The target is [ribosomal protein bS18]-alanine N-acetyltransferase from an unclassified Candidatus Epulonipiscium.

Target sequence: MNIRRAIVLDADDIYQVETKSFSASWSYNSIKADLVNPIAYYWVATIGSTLVGYAGFWKVLDEAEVTNVAVLPNFRNKRIGQTLVNTMLSYCKTADVNYISLEVRESNKIARNIYERLGFAVQNIRKNYYTDPKENALIMFKNFI

Starting binder sequence: SLFGVFINEDLPEELRELFRELEEKSKGKPTREAIRLAYRLLKDYYRRGDPEEVYEEFRRDLEEFEKRAR

The predicted pose of the binder on its target:
Amino acid sequence: MNIRRAIVLDADDIYQVETKSFSASWSYNSIKADLVNPIAYYWVATIGSTLVGYAGFWKVLDEAEVTNVAVLPNFRNKRIGQTLVNTMLSYCKTADVNYISLEVRESNKIARNIYERLGFAVQNIRKNYYTDPKENALIMFKNFI
Amino acid sequence: SLFGVFINEDLPEELRELFRELEEKSKGKPTREAIRLAYRLLKDYYRRGDPEEVYEEFRRDLEEFEKRAR
């Protein structure tokens, strides 16, 4: 497995991971636009020539917000998602990020446990944020200072 | 402008106007809450297929933000 910064040419592969991971996925054009967004920082995970996952965040000043963490279904349970998140958090430490947050499905106990081990804590609940199925989101927050 | 990085000419005019309203109501201050509201607006826009519902929800959030900023 290799982790690298995303480039705009990754847009098609990232979109495939996105649509296979989320019922309410970002459009292709939104993904492509965000890959060149000045506040956005994206990484991809590859196995051989196959892009199997991606993750990214937005940063304005010292405040960051995870946009997505997604791994192709057939490649889950291989710590790819955790490695992507660790890569993002390591970058945040070098980029003067003080705070980072994310949303996660309330039922996603595996992801929640990973984030808790990485220093995120539940701060709030956003009712009925997710669709298909309708579900609350937990807003989880990590302080680097 | 603080939220100018969220404003792209390819985004709908109403969305761009909402970022300008947030900046005005925050008095240009880069507070954590203001930045996080901007993130929520853009993320909801990118994720949701019905922009009017996103805009309506955000206007309510913006009203609550203004009350708390007082």

All structures and binding changes described here are computed predictions, not laboratory measurements.

The first design, R36K+K43Q+R47K, has much lower predicted affinity than the starting binder, which serves as the template. In the template, binder K43 lies against target W58, forms salt bridges with E65 and E103, and hydrogen-bonds to the V66 backbone. Glutamine has no charge to offer these glutamates, and it hydrogen-bonds to target W26 and the T67 backbone instead. The binder shifts, with K36 pairing with target E63 and E65, and K47 lying along Y129 and Y130. Losing the K43 salt bridges is a plausible cost, but the mutations cannot be judged separately.

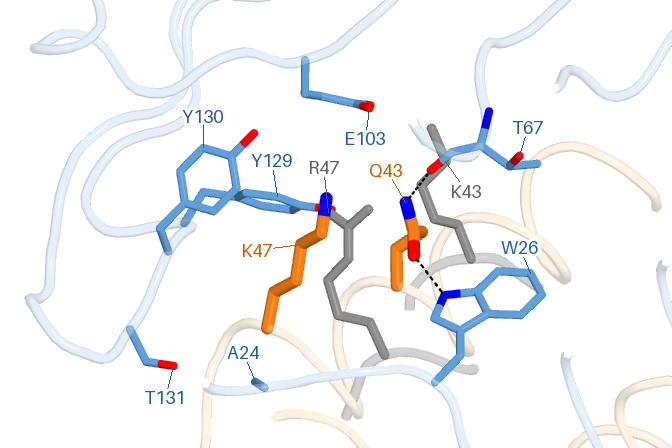
K43Q and R47K near target W26, T67, E103 and Y129, with old side chains in gray, new ones in orange and target residues in blue. Each close-up shows one of several predicted models, with close polar atoms joined by dashes; the description keeps to bonds found in a majority of the models.

Y39Q is predicted to weaken binding greatly. Binder Y39, on the third helix, rests against target W58, V60, E63, A64 and E65 and hydrogen-bonds to the backbone of V60 and E63. Glutamine keeps only the W58 contact. The binder moves, and its V5 and F6 lose their hold on target I39. A slim, polar side chain probably cannot fill the space that the ring occupies.

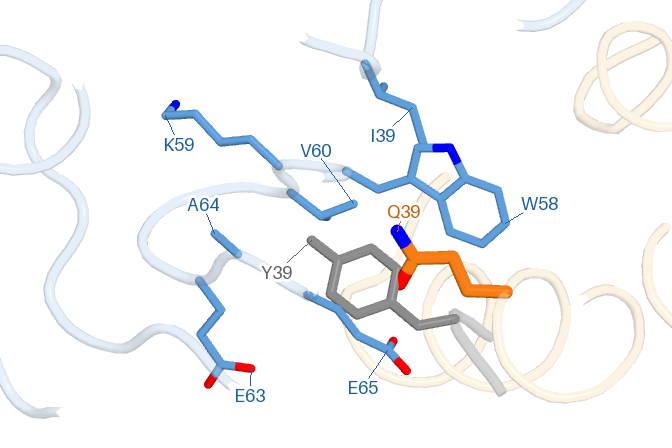
Y39Q among target W58, V60, E63, A64 and E65.

With F6W+R32I+R36S, predicted affinity decreases sharply. In the template, binder F6 sits against target I39 and V60, while binder R32 forms a salt bridge with E63 and leans on Y99 and F141. Binder R36 only grazes target S101. Tryptophan needs more room than phenylalanine, and isoleucine cannot make a salt bridge, so either could be costly. The mutant cannot be placed reliably on the target, which leaves no new contacts to check these ideas against.

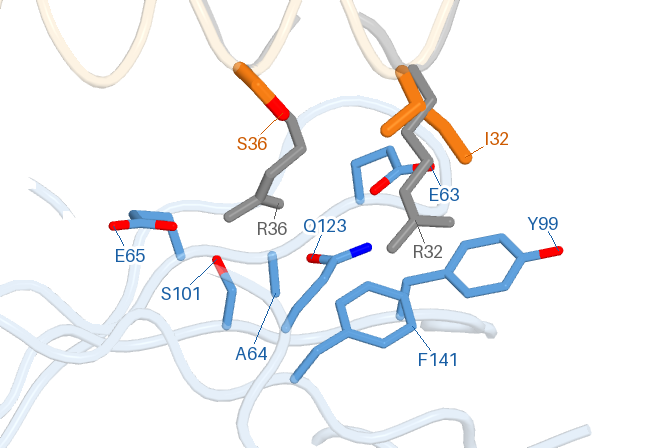
R32I and R36S laid onto the template's pose, near target E63, Y99, S101 and F141.

Y39K gives a much lower predicted affinity. The lysine touches target W58 and forms a salt bridge with E65, but it gives up the tyrosine's contacts with V60, E63 and A64, and the binder settles differently. Nearby glutamates can make a site look suited to a positive charge. Here, as with glutamine, the result suggests that covering the surface with a ring matters more than offering a polar partner.

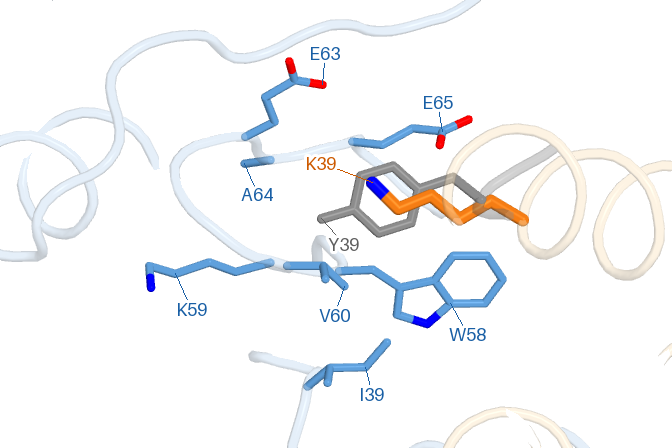
Y39K beside target W58, V60, E63 and E65.

For F6T+R32Q+R47F, predicted affinity decreases by a wide margin. The small threonine at binder position 6 makes no lasting contact, and Q32 touches target L61 in place of the arginine's salt bridge with E63. Binder F47 leaves target Y129 for W26, W58 and T67. In the shifted complex, binder V5, P30 and I35 also lose their hydrophobic partners. The new aromatic contacts apparently do not offset these losses, though no single mutation can be blamed.

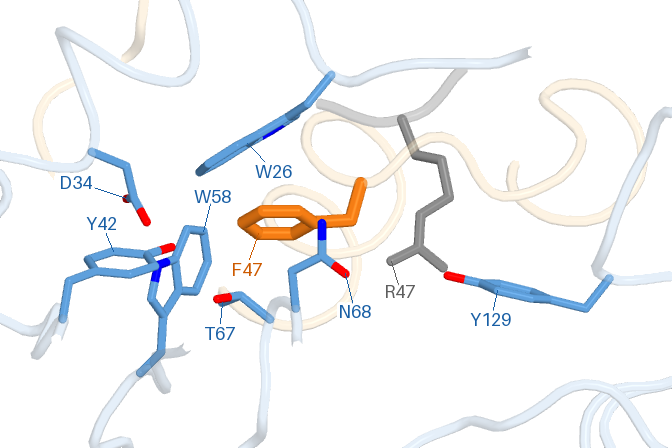
R47F with target W26, W58, T67 and Y129.

R36Y leaves predicted affinity essentially unchanged. Where the arginine just brushes target S101, the tyrosine hydrogen-bonds to E103, while binder R32 loses contact with target F141. Position 36 seems to have room for a ring, but the added hydrogen bond brings no clear benefit, and the starting binder remains the template.

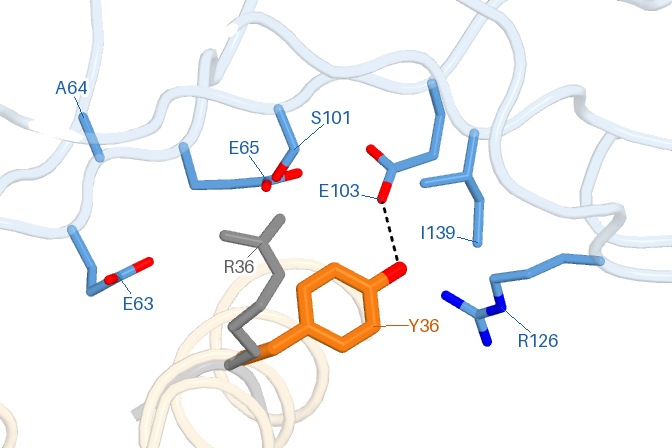
R36Y near target E63, E65, S101 and E103.

L42Q+K43E+R47H is predicted to weaken binding severely. The mutations replace binder L42, a hydrophobic neighbor of target W58, and R47, which hydrogen-bonds to target Y129. They also put a negative charge where binder K43 pairs with target E65 and E103. Repulsion is a reasonable suspect, but the prediction yields no dependable arrangement of the complex, and the charge reversal is not tested alone.

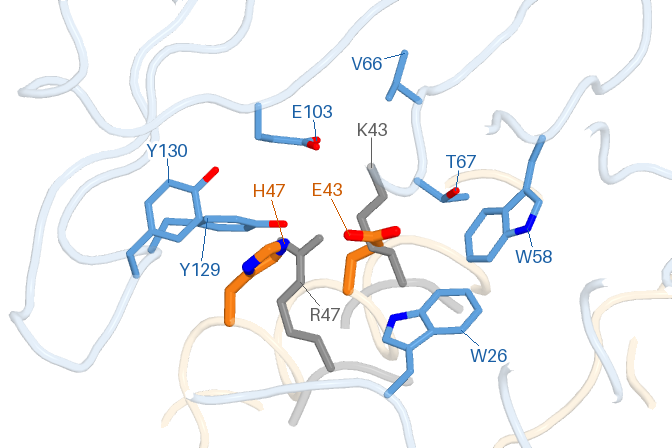
K43E and R47H near target W26, W58, E103 and Y129.

Predicted affinity is also far lower for R36H+K43N+R47V. Asparagine is too short and lacks the charge to reproduce the salt bridges of binder K43, and the valine side chain cannot hydrogen-bond to target Y129. The binder's placement is again uncertain, so this reasoning rests on the template's contacts. Every design so far that replaces binder K43 and R47 together fares badly, which points to the pair without telling us which matters more.

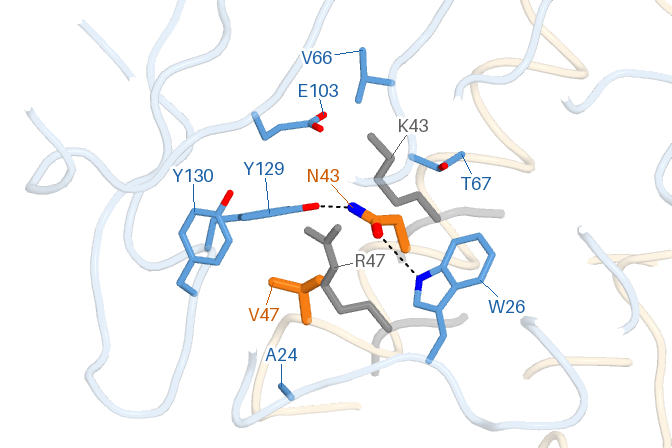
K43N and R47V near target W26, V66, E103 and Y129.

L2F makes little difference to predicted affinity. Binder L2, on the first helix, only skims target V60 and L61, and the larger phenylalanine makes fuller contact with both. Elsewhere, binder R47 gains a hydrogen bond to target N68 and binder Y46 loses contact with D34. Extra hydrophobic contact at this spot appears to be worth little, and the mutation is not kept.

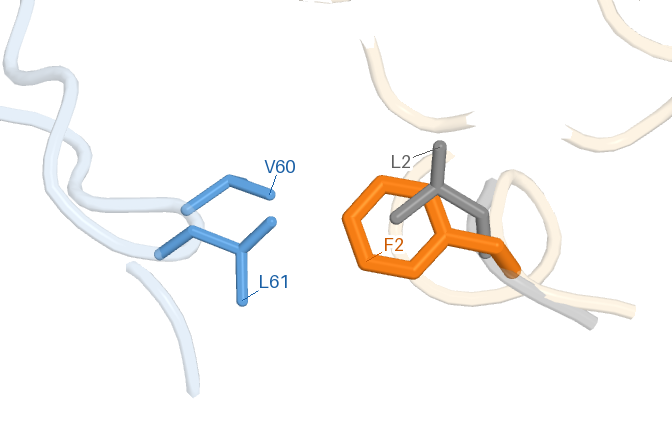
L2F beside target V60 and L61.

With Y39F, predicted affinity increases. Phenylalanine keeps the ring's contacts with target W58, V60, E63, A64 and E65 and adds K59, although removing the hydroxyl ends the backbone hydrogen bonds. Together with Y39Q and Y39K, this suggests that the ring is what the site rewards. A hydroxyl must shed water to enter an interface, and its hydrogen bonds may not repay that cost here. The Y39F design becomes the template.

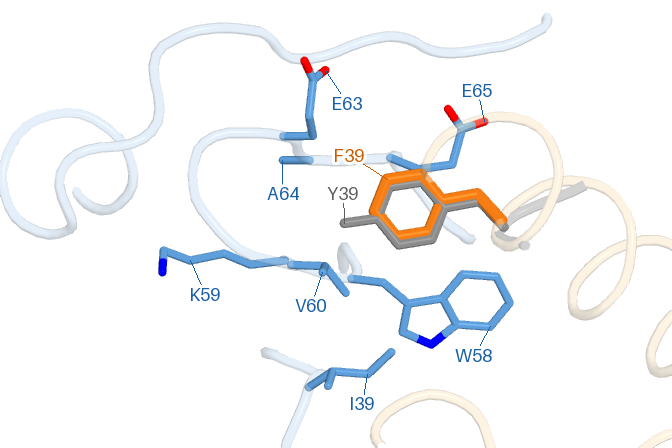
Y39F among target W58, K59, V60, E63, A64 and E65.

R36H on this template has about the same predicted affinity. Binder R36 is now more engaged than at the start, forming salt bridges with target E63 and E65 and hydrogen bonds with S101 and the A64 backbone. Histidine gives up the salt bridges but hydrogen-bonds to E63 and S101 and rests against Y99. The two sets of contacts seem roughly equivalent, and the template keeps its arginine.

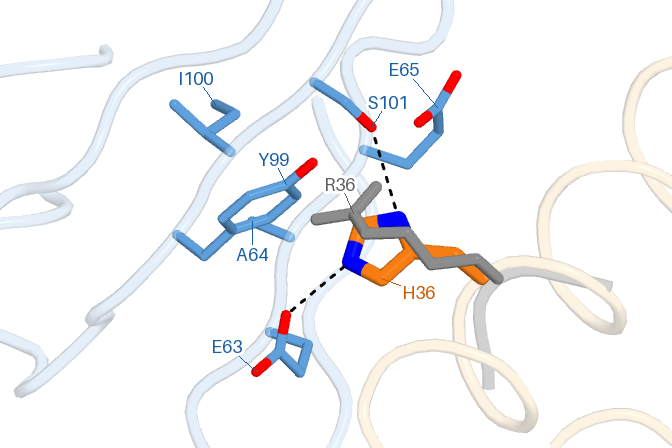
R36H near target E63, E65, Y99 and S101.

Y46T lowers predicted affinity. The ring of binder Y46 spans target W26, S30 and W58, whereas threonine reaches only W26. Binder R47 picks up a contact with W26, apparently without making up the difference. Tryptophans offer broad, flat surfaces, and a short side chain probably leaves too much of them uncovered.

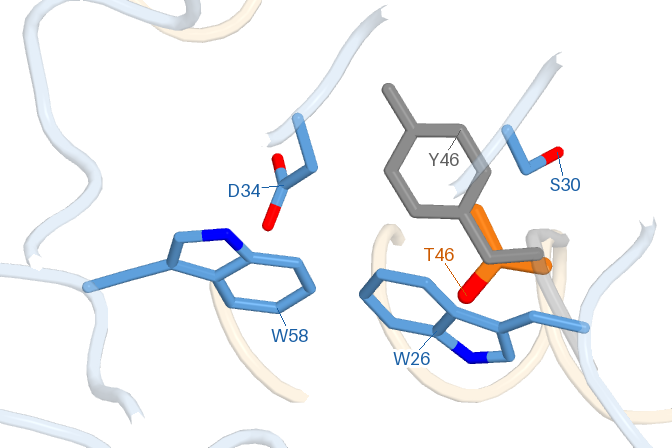
Y46T near target W26, S30 and W58.

L2F, now combined with the template's F39, again has no appreciable effect on predicted affinity. Binder L2 touches target L61, and phenylalanine extends the contact to V60, while binder R47 loses its hydrogen bond to target N68. The same result in two backgrounds supports the view that added bulk is tolerated here without being useful.

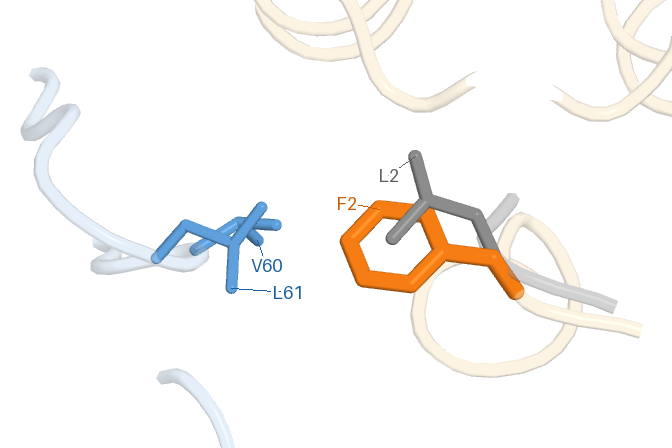
L2F in the F39 background, beside target V60 and L61.

L2V is predicted to strengthen binding. Valine touches target L61 just as leucine does, and the only new contact is elsewhere, a hydrogen bond from binder R36 to the backbone of target Y99. The smaller side chain may let the binder settle a little differently, but the local contacts do not explain the gain. The template now carries L2V+Y39F.

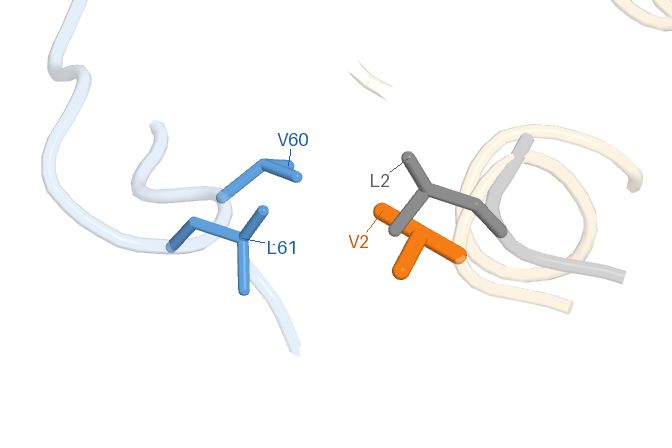
L2V beside target V60 and L61.

N8R+R36H+Y55K has higher predicted affinity than that template. Binder N8, in a loop, has no stable partner on the target, whereas R8 forms a salt bridge with D34. Binder Y46 also gains a hydrogen bond to D34. H36 again exchanges the arginine's salt bridges for hydrogen bonds to target E63 and S101 and contact with Y99, and neither residue at binder position 55 engages the target consistently. Since R36H alone was neutral on the previous template, the interactions around D34 are an appealing explanation, but N8R is not isolated and cannot take the credit. All three mutations enter the template.

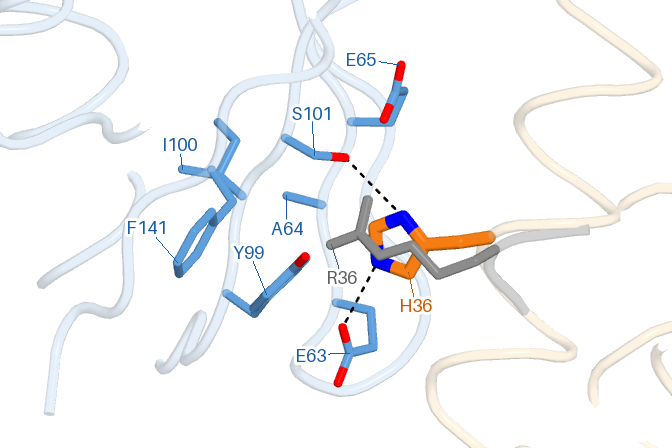
R36H in the N8R+R36H+Y55K design, near target E63, E65, Y99, S101 and F141.

Predicted affinity decreases with Y46R. The arginine still touches target W26 and S30 and forms a salt bridge with D34, but it loses the tyrosine's contact with W58. Binder R8 also loses its own salt bridge with D34, so the aspartate has merely changed partners, and binder F6 comes away from target I39. Both Y46T and Y46R give up W58, which suggests that reaching this tryptophan is an important part of the tyrosine's role. The tyrosine stays.

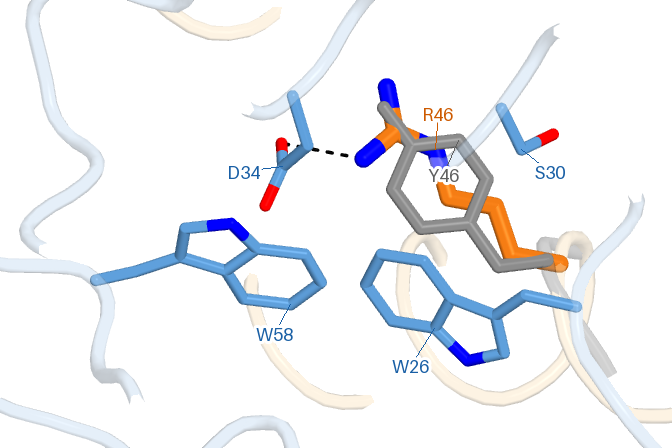
Y46R near target W26, S30, D34 and W58.

The best design overall is L2V+N8R+R36H+Y39F+Y55K, with a confidently modelled interface and much higher predicted affinity than the starting binder.

Final binder sequence: SVFGVFIREDLPEELRELFRELEEKSKGKPTREAIHLAFRLLKDYYRRGDPEEVKEEFRRDLEEFEKRAR

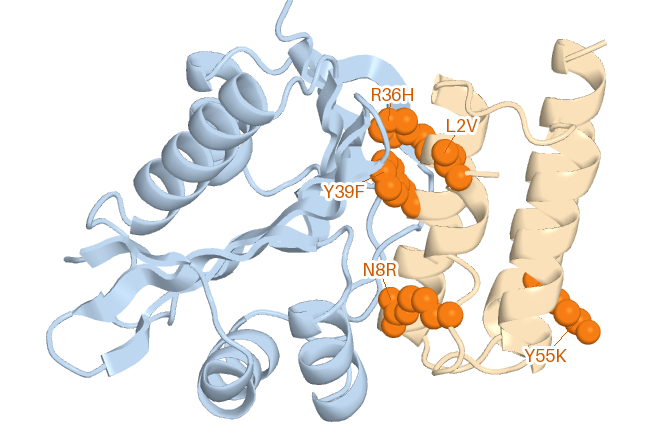
The final complex, with the target in pale blue, the binder in pale orange and the side chains that differ from the start as orange spheres.

Against this target, the predictions favor a binder helix that places aromatic rings around target W58. The clearest preferences are phenylalanine at binder position 39, covering W58, V60 and the stretch from E63 to E65, and tyrosine at position 46, spanning W26, S30, D34 and W58. Smaller polar or positively charged replacements at either position lower predicted affinity, even when they add a salt bridge.

Around these rings, the favored designs keep positive side chains facing the target's acidic residues: binder R32 at E63, K43 at E65 and E103, and R8 at D34. They also keep binder R47 against target Y129, and hydrophobic F6 and L42 against target I39 and V60 and against W58, respectively. The evidence for these is less direct, because they are changed only in combination. Binder position 36 accepts arginine, histidine or tyrosine, and position 2 does best with a small valine, gaining nothing from phenylalanine. The changes to avoid are removing either central ring, replacing K43 and R47 together, and giving up established hydrophobic contacts for a new polar one.